# Designing a nanobody against CutA

The target is the bacterial divalent-cation tolerance protein CutA.

Target sequence: MSVNVILCTVPKYEVARNIALALVENNIAACVNIVPSVTSVYRWEGKTETDQECQLLIKTTAEKVEQAYLLVKSQHPYDVPEWLVIPNVDGSPEYLRWIQNQTRQTKDGPRKLIK

Starting nanobody, numbered sequentially rather than by an antibody scheme: QVQLVESGGGLVQPGGSLRLSCAASGFTFSKRGMNWYRQVPGQGLEWVTSIDTDGSTSYADSVKGRFTVSRDNPKSTVSLQMNSLKPEDTGVYYCMAKGYFSGGGYHWGQGTQVTVSS

Co-folded model of the target and the binder:
Amino acid sequence: MSVNVILCTVPKYEVARNIALALVENNIAACVNIVPSVTSVYRWEGKTETDQECQLLIKTTAEKVEQAYLLVKSQHPYDVPEWLVIPNVDGSPEYLRWIQNQTRQTKDGPRKLIK
Amino acid sequence: QVQLVESGGGLVQPGGSLRLSCAASGFTFSKRGMNWYRQVPGQGLEWVTSIDTDGSTSYADSVKGRFTVSRDNPKSTVSLQMNSLKPEDTGVYYCMAKGYFSGGGYHWGQGTQVTVSS
């Protein structure tokens, strides 16, 4: 299974922490790094905006990306959050296998969100 | 200006019920997804439930079957019916209006206290 790293910014640290915990506790990601302070510069409605945000680096497998997105979207402050998937990430064999093992459980799968 | 005002919190015994309300103004309510979060004493902020613009709902496992979120777009309100309350449900409950994209902004209410104790 190929390892993917997903970039997702979250504007509030406490929300980022909640999302990261949910991803790991449900075996949807092996690890989530939270970079607590990034500056986002972008244009919005004709103006250049600058915001302080958190950057998530979500380490998972290709098979878990859709489940990760649904969980993140439900909790994220934006309906269209940053979601950039870096596919086919290479690395040390032991670390890649650890990611694969952490996301391969369970027979019941990740807990589903109720619509 | 955007405002979100939560109400309906209070002290309740275990097994009791509360209904929280969040009144929204200053934006197009029907086009925003809404979340409930809670701040648990001595812990962090915890996602509780979401309701999308089409009425689709999602719940944290700790509240499934006990809590029901709903929205009334004509009145610009989102409500949280909380049944079978437990001491671990104690916390400050916040509603949040989702932004469409990072530049569209997102907004939090001031919170309402829920205390479940015997």

All structures and outcomes here come from computation, not from laboratory measurement.

## Round 1: Gly99Asp

The binder's Gly99, in CDR3, makes backbone-to-backbone hydrogen bonds with target Pro77 and Asp79. Does Gly99Asp improve binding over the starting design?

Result: No, predicted binding declines sharply, and no reliable pose emerges. A side chain may crowd this close backbone pairing. The starting design stays.

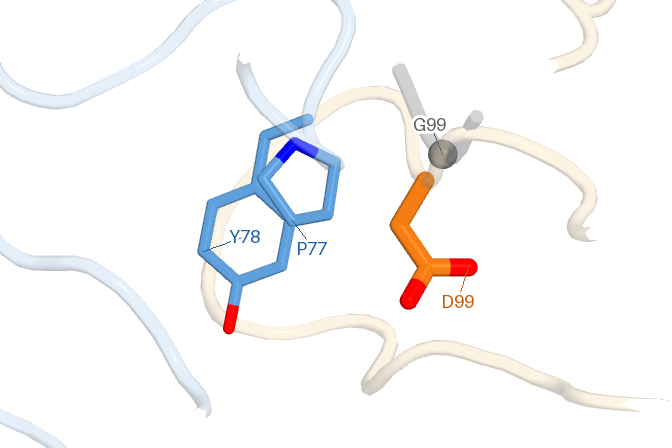
Gly99Asp beside target Pro77 and Tyr78, with old side chains gray, new ones orange and target residues blue. Throughout, dashed lines are the polar contacts of just the one model drawn; the text goes by what most predictions agree on, which may be fewer bonds.

## Round 2: Ser50Gln and Ser58Leu

In CDR2, Ser50 hydrogen-bonds to the backbone of target Ser74, which Ser58 only grazes. Would the Ser50Gln and Ser58Leu variant outcompete the starting design?

Result: No, it is predicted to lose. Its placement is uncertain, so neither change can be singled out, and both are dropped.

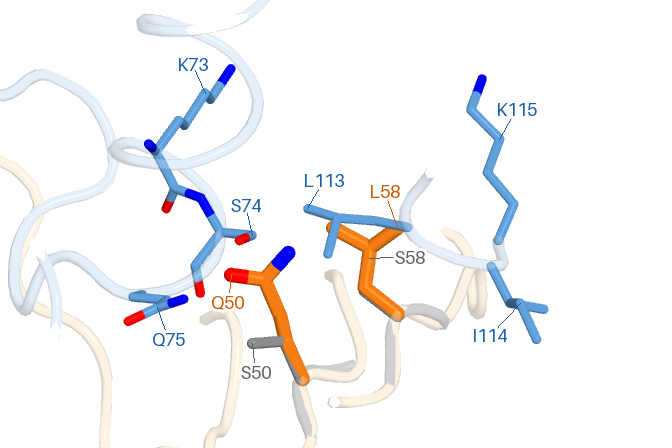
Ser50Gln and Ser58Leu, overlaid on the earlier pose, near target Lys73, Ser74 and Gln75.

## Round 3: Ser58Thr

Ser58 lies at the edge of contact with target Ser74. Is the Ser58Thr variant a stronger binder than the starting design, or a weaker one?

Result: Neither; it is predicted to bind equivalently. Threonine rests against target Ser74, apparently to little benefit, so serine stays.

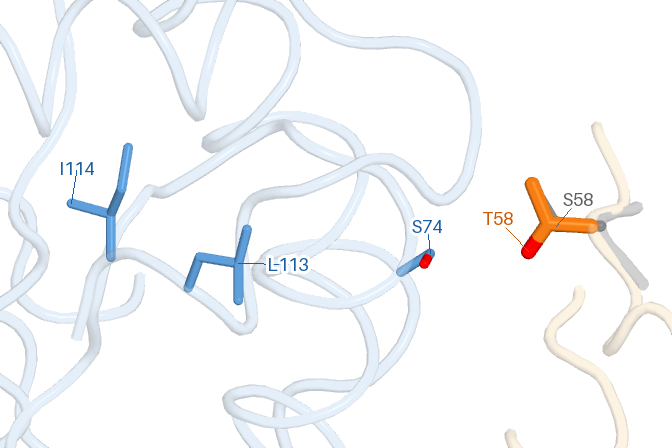
Ser58Thr near target Ser74, Leu113 and Ile114.

## Round 4: Gly99Val

Gly99 pairs its backbone with target Pro77 and Asp79. Does the hydrophobic change Gly99Val improve binding?

Result: No, computed binding falls steeply, with no dependable pose. Valine is uncharged, which suggests a problem of space or backbone shape. Glycine stays.

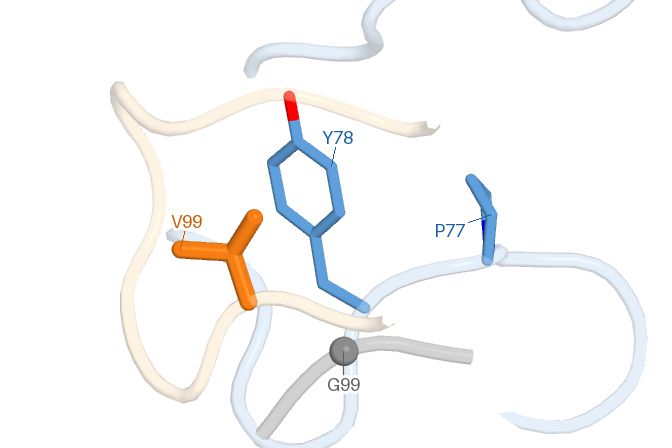
Gly99Val beside target Pro77 and Tyr78.

## Round 5: Ser56Asp and Gly104Asp

Ser56 in CDR2 has no lasting target contact, and Gly104 in CDR3 brushes target Trp44. Would a variant with Ser56Asp and Gly104Asp outcompete the starting design?

Result: Yes, it is predicted to, and it becomes the best design so far. Asp56 makes no lasting contact either, and Asp104 only skims target Trp44 and Tyr78.

Elsewhere, binder Ser50 now packs against target Ser74 and binder Tyr100 against target Asp79, while binder Asp52 no longer sits near that like-charged aspartate. These indirect shifts may explain the gain, but neither change can be credited alone.

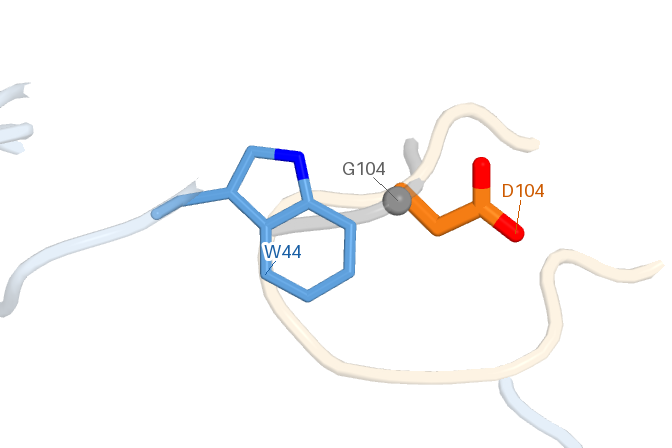
Gly104Asp near target Trp44.

## Round 6: Ser102Trp and Tyr106Gly

In CDR3, Ser102 rests on target Tyr78, and Tyr106 lies against target Pro11, Pro77 and Tyr78. With Ser102Trp and Tyr106Gly, is the binder stronger or weaker than the best design so far?

Result: Weaker, by prediction, so both are dropped. Trp102 contacts target Tyr42 and Tyr78, but Gly106 hardly reaches the target. Binder Lys98 and Tyr100 also lose their salt bridge and backbone bond, respectively, to target Asp79. Removing the tyrosine ring may cost more than tryptophan adds.

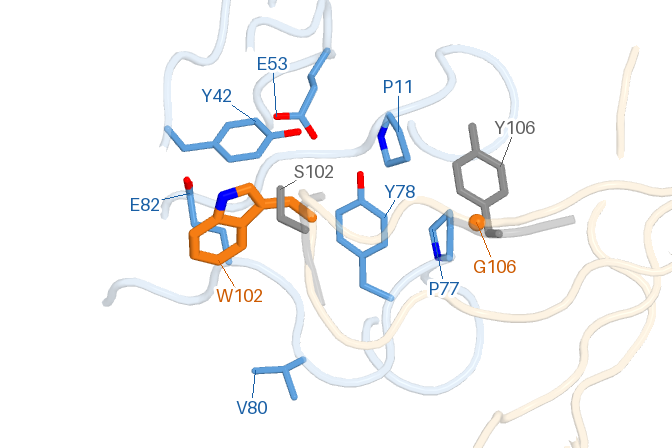
Ser102Trp and Tyr106Gly among target Pro11, Tyr42, Pro77 and Tyr78.

## Round 7: Gly99Asn

Gly99 still bonds to the backbone of target Pro77 and Asp79. Does the neutral, polar Gly99Asn improve on the best design so far?

Result: No, predicted binding drops greatly, without a trustworthy pose. Polarity evidently does not make a side chain fit here. Glycine stays.

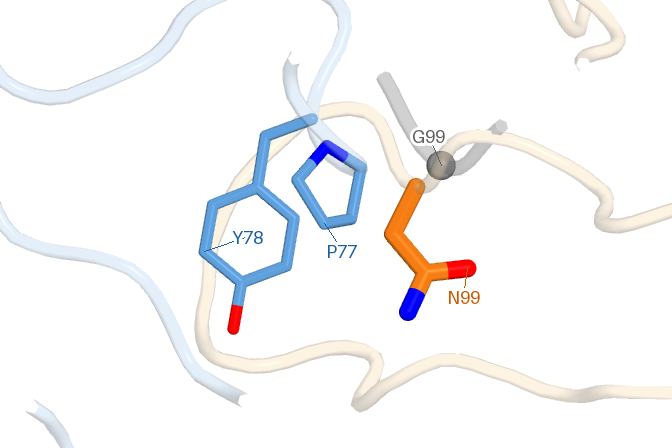
Gly99Asn beside target Pro77 and Tyr78.

## Round 8: Gly103Ser

The backbone of Gly103, in CDR3, hydrogen-bonds to target Trp44. Would Gly103Ser outcompete the best design so far?

Result: Probably not; the predictions look evenly matched. Ser103 bonds to target Asp51 and Tyr78 instead, while binder Lys98 loses its salt bridge to target Asp79. Gains and losses seem to cancel, and glycine stays.

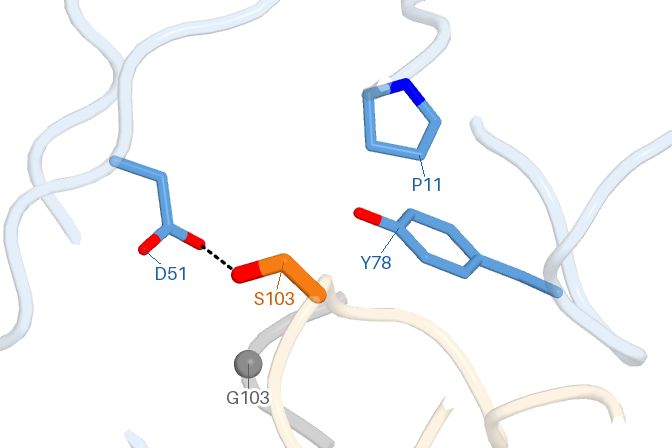
Gly103Ser near target Pro11, Asp51 and Tyr78, with the old binder overlaid on the new pose.

## Round 9: Lys31Arg and Gly103Asp

Lys31 in CDR1 grazes target Asp79, and Gly103 bonds to target Trp44. Do Lys31Arg and Gly103Asp make a stronger binder or a weaker one?

Result: A weaker one is predicted, and neither change is kept. Arg31 finds no stable contact. Asp103 leans on target Trp44 without the hydrogen bond, a possible cost, though the two changes cannot be separated.

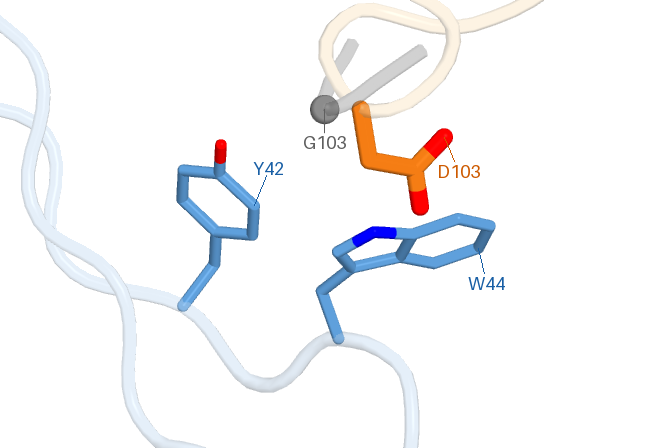
Gly103Asp beside target Tyr42 and Trp44.

## Round 10: Lys98Arg

Lys98 in CDR3 bonds to the backbone of target Lys73 and His76, packs against Pro77 and Asp79, and forms a salt bridge with Asp79. Does Lys98Arg improve binding?

Result: No, modelled binding is on a par. Arginine preserves these contacts and adds target Ser74 and Tyr78, while binder Asn35 loses its bond to Ser74. Either long, positive side chain seems to serve. Lysine stays.

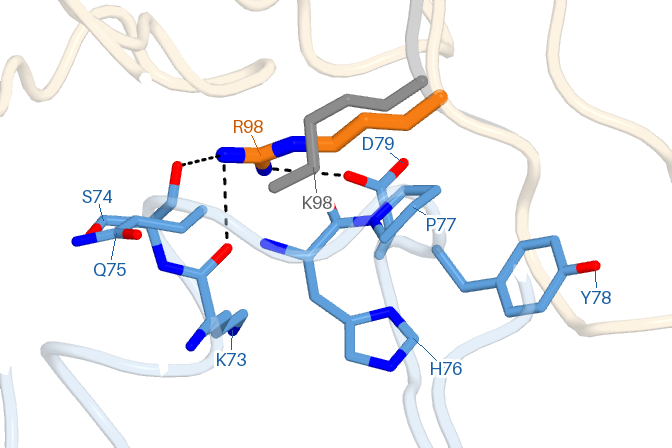
Lys98Arg along target residues Lys73 to Asp79.

## Round 11: Lys98Trp and Tyr100Val

Lys98 supplies the salt bridge to target Asp79, while Tyr100 packs against target Asp79 and Val80 and pairs with their backbone. Would Lys98Trp with Tyr100Val outcompete the best design so far?

Result: No, the pair is predicted to lose badly and is discarded. No convincing pose appears. Losing lysine's charge and hydrogen bonds is a plausible cause, though valine may contribute.

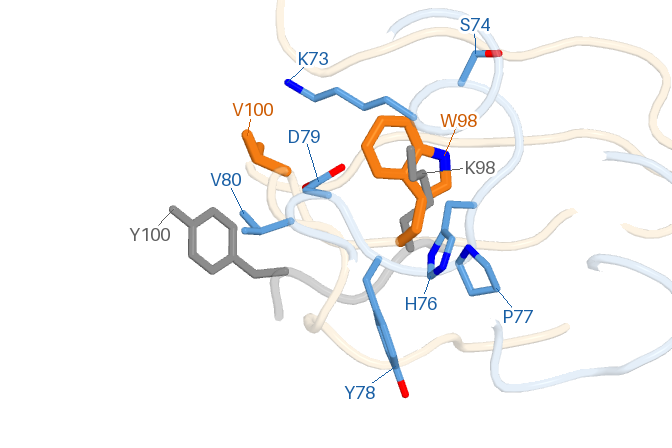
Lys98Trp and Tyr100Val, overlaid on the earlier pose, near target His76, Asp79 and Val80.

## Round 12: Gly99Ile and Asp104Glu

Gly99 bonds to target Pro77 and Asp79, and Asp104 skims target Trp44 and Tyr78. Is a binder with Gly99Ile and Asp104Glu stronger or weaker?

Result: Much weaker in prediction, with no settled pose, so both are dropped. Isoleucine is the likelier cause, given the single changes at 99.

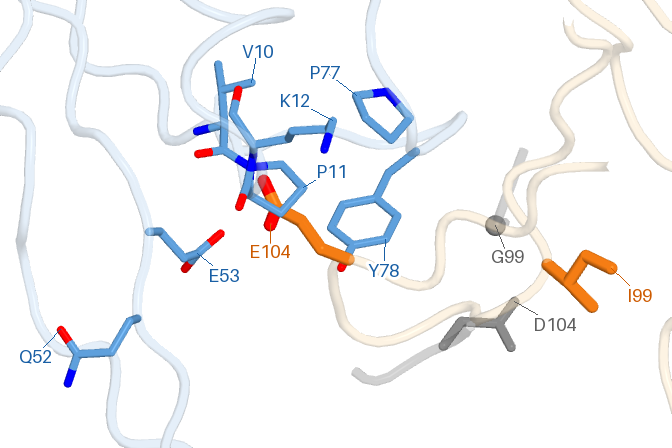
Gly99Ile and Asp104Glu, overlaid on the earlier pose, near target Pro11, Pro77 and Tyr78.

## Round 13: Phe101Ser and Tyr106Arg

Phe101 in CDR3 lies against target Trp44 and Val80, and Tyr106 covers target Pro11, Pro77 and Tyr78. Do Phe101Ser and Tyr106Arg improve binding?

Result: No, expected binding declines severely and the pose is unreliable. These largely nonpolar patches probably want aromatic partners, though each change's share is unknown. Both rings stay.

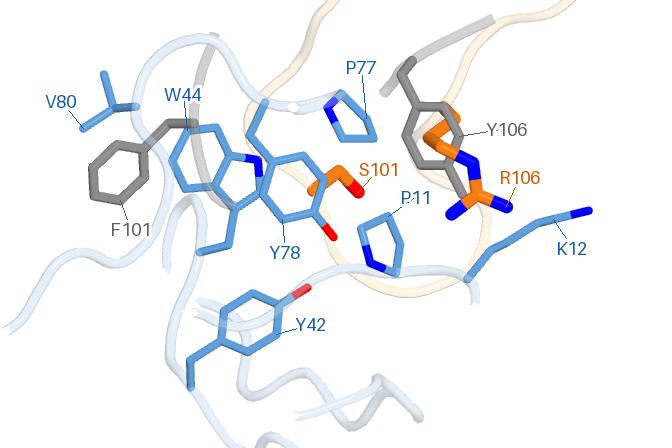
Phe101Ser and Tyr106Arg among target Pro11, Trp44, Pro77, Tyr78 and Val80.

## Round 14: Ser50Asn

Ser50 packs against target Ser74 and bonds to its backbone. Would Ser50Asn outcompete the best design so far?

Result: Yes, the prediction favors it, and it is carried forward. Asn50 keeps the packing but loses the hydrogen bond, so the contacts do not explain the gain.

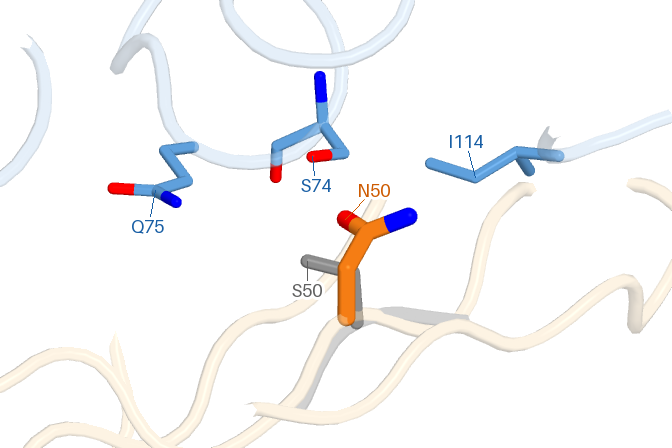
Ser50Asn near target Ser74, Gln75 and Ile114.

## Round 15: Ser102Arg

Ser102 rests on target Tyr78. Is the Ser102Arg variant stronger or weaker than the best design so far?

Result: It is predicted to be stronger and is carried forward. Arg102 forms salt bridges with target Glu53 and Glu82, hydrogen-bonds to Thr9, and packs against Tyr42, Glu53 and Tyr78. Its length and positive charge probably exploit an acidic patch beyond serine's reach.

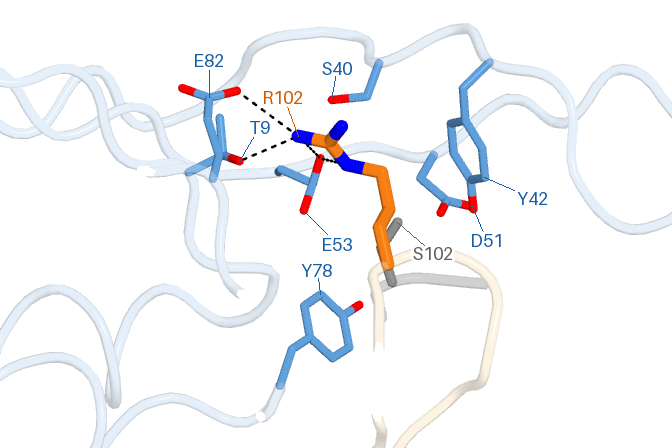
Ser102Arg among target Thr9, Tyr42, Glu53, Tyr78 and Glu82.

## Round 16: Gly103Glu

Gly103, next to the new arginine, bonds through its backbone to target Trp44. Does Gly103Glu improve binding?

Result: No, predicted binding declines, and glycine stays. Glu103 packs against target Tyr42 and Trp44 but gives up the hydrogen bond. Binder Phe101 loses target Trp44, and binder Arg102 loses its bridge to target Glu82, suggesting that the acid unsettles the loop.

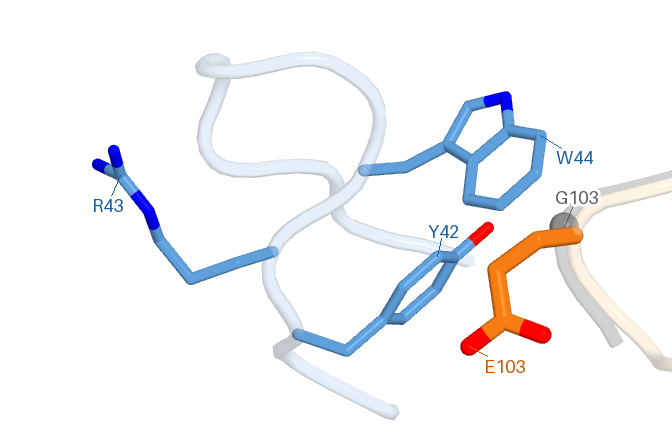
Gly103Glu beside target Tyr42, Arg43 and Trp44.

## Round 17: Ser58Thr

Ser58 still only grazes target Ser74. With asparagine now at binder position 50, would Ser58Thr outcompete the best design so far?

Result: Probably not; the two are computed to be evenly matched. Thr58 hydrogen-bonds to target Ser74, and binder Lys98 trades its bond to target His76 for one to Ser74. This peripheral contact seems to add little, so serine stays.

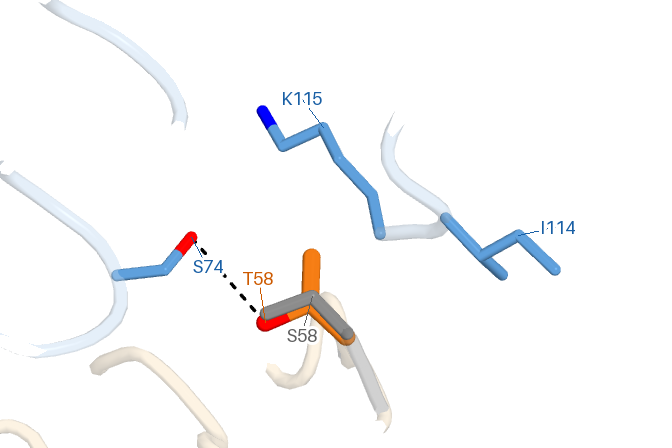
Ser58Thr near target Ser74, Ile114 and Lys115.

## Round 18: Tyr100Pro

Tyr100 pairs with the backbone of target Asp79 and Val80 and packs against Val80. Does Tyr100Pro make a stronger binder or a weaker one?

Result: Neither; predicted binding is equivalent, and tyrosine stays. Proline, lacking a backbone NH, keeps only the bond to target Val80. Binder Lys98 again switches from target His76 to Ser74. The ring at 100 appears dispensable, perhaps because proline's rigidity compensates.

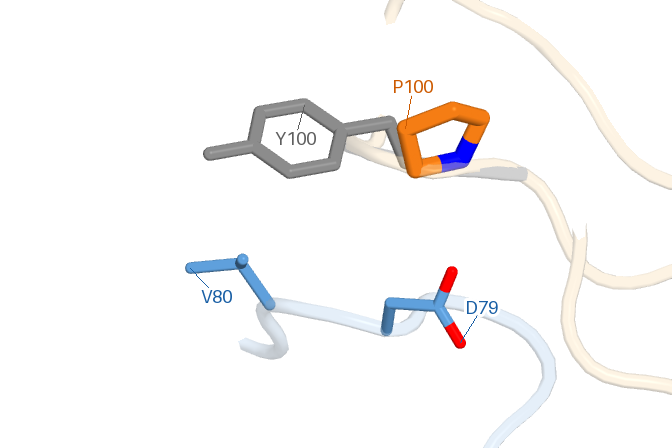
Tyr100Pro beside target Asp79 and Val80.

## The best design

The best design overall comes from round 15 and carries Ser50Asn, Ser56Asp, Ser102Arg and Gly104Asp. It is predicted to bind far better than the start, with a confidently modelled interface.

Final sequence: QVQLVESGGGLVQPGGSLRLSCAASGFTFSKRGMNWYRQVPGQGLEWVTNIDTDGDTSYADSVKGRFTVSRDNPKSTVSLQMNSLKPEDTGVYYCMAKGYFRGDGYHWGQGTQVTVSS

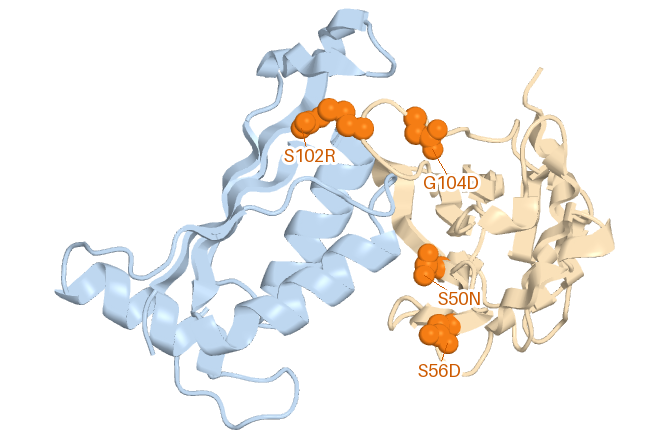
The final complex, with the target pale blue, the binder pale orange and the changed side chains as orange spheres.

## What does CutA want from a binder?

The predictions favor a CDR3 that pairs its backbone with the target's Pro77 to Val80 loop. That means glycine at binder position 99, with lysine or arginine at 98 to meet target Asp79. They also favor arginine at 102 for target Glu53 and Glu82. The aromatic rings at 101 and 106 look worth keeping, although each was replaced only alongside another change.

Outside CDR3, asparagine is favored at 50. Binder Tyr37, Leu45, Trp47 and Trp108, never varied, pack against target helix residues and neighbors, including Lys12, Glu14, Val15 and Gln75. The aspartates at 56 and 104 are supported only as a pair.

Threonine at 58, proline at 100 and serine at 103 appear tolerated without benefit. The predictions argue against a side chain at 99, an acid at 103, and combinations that remove the positive charge at 98 or the ring at 106.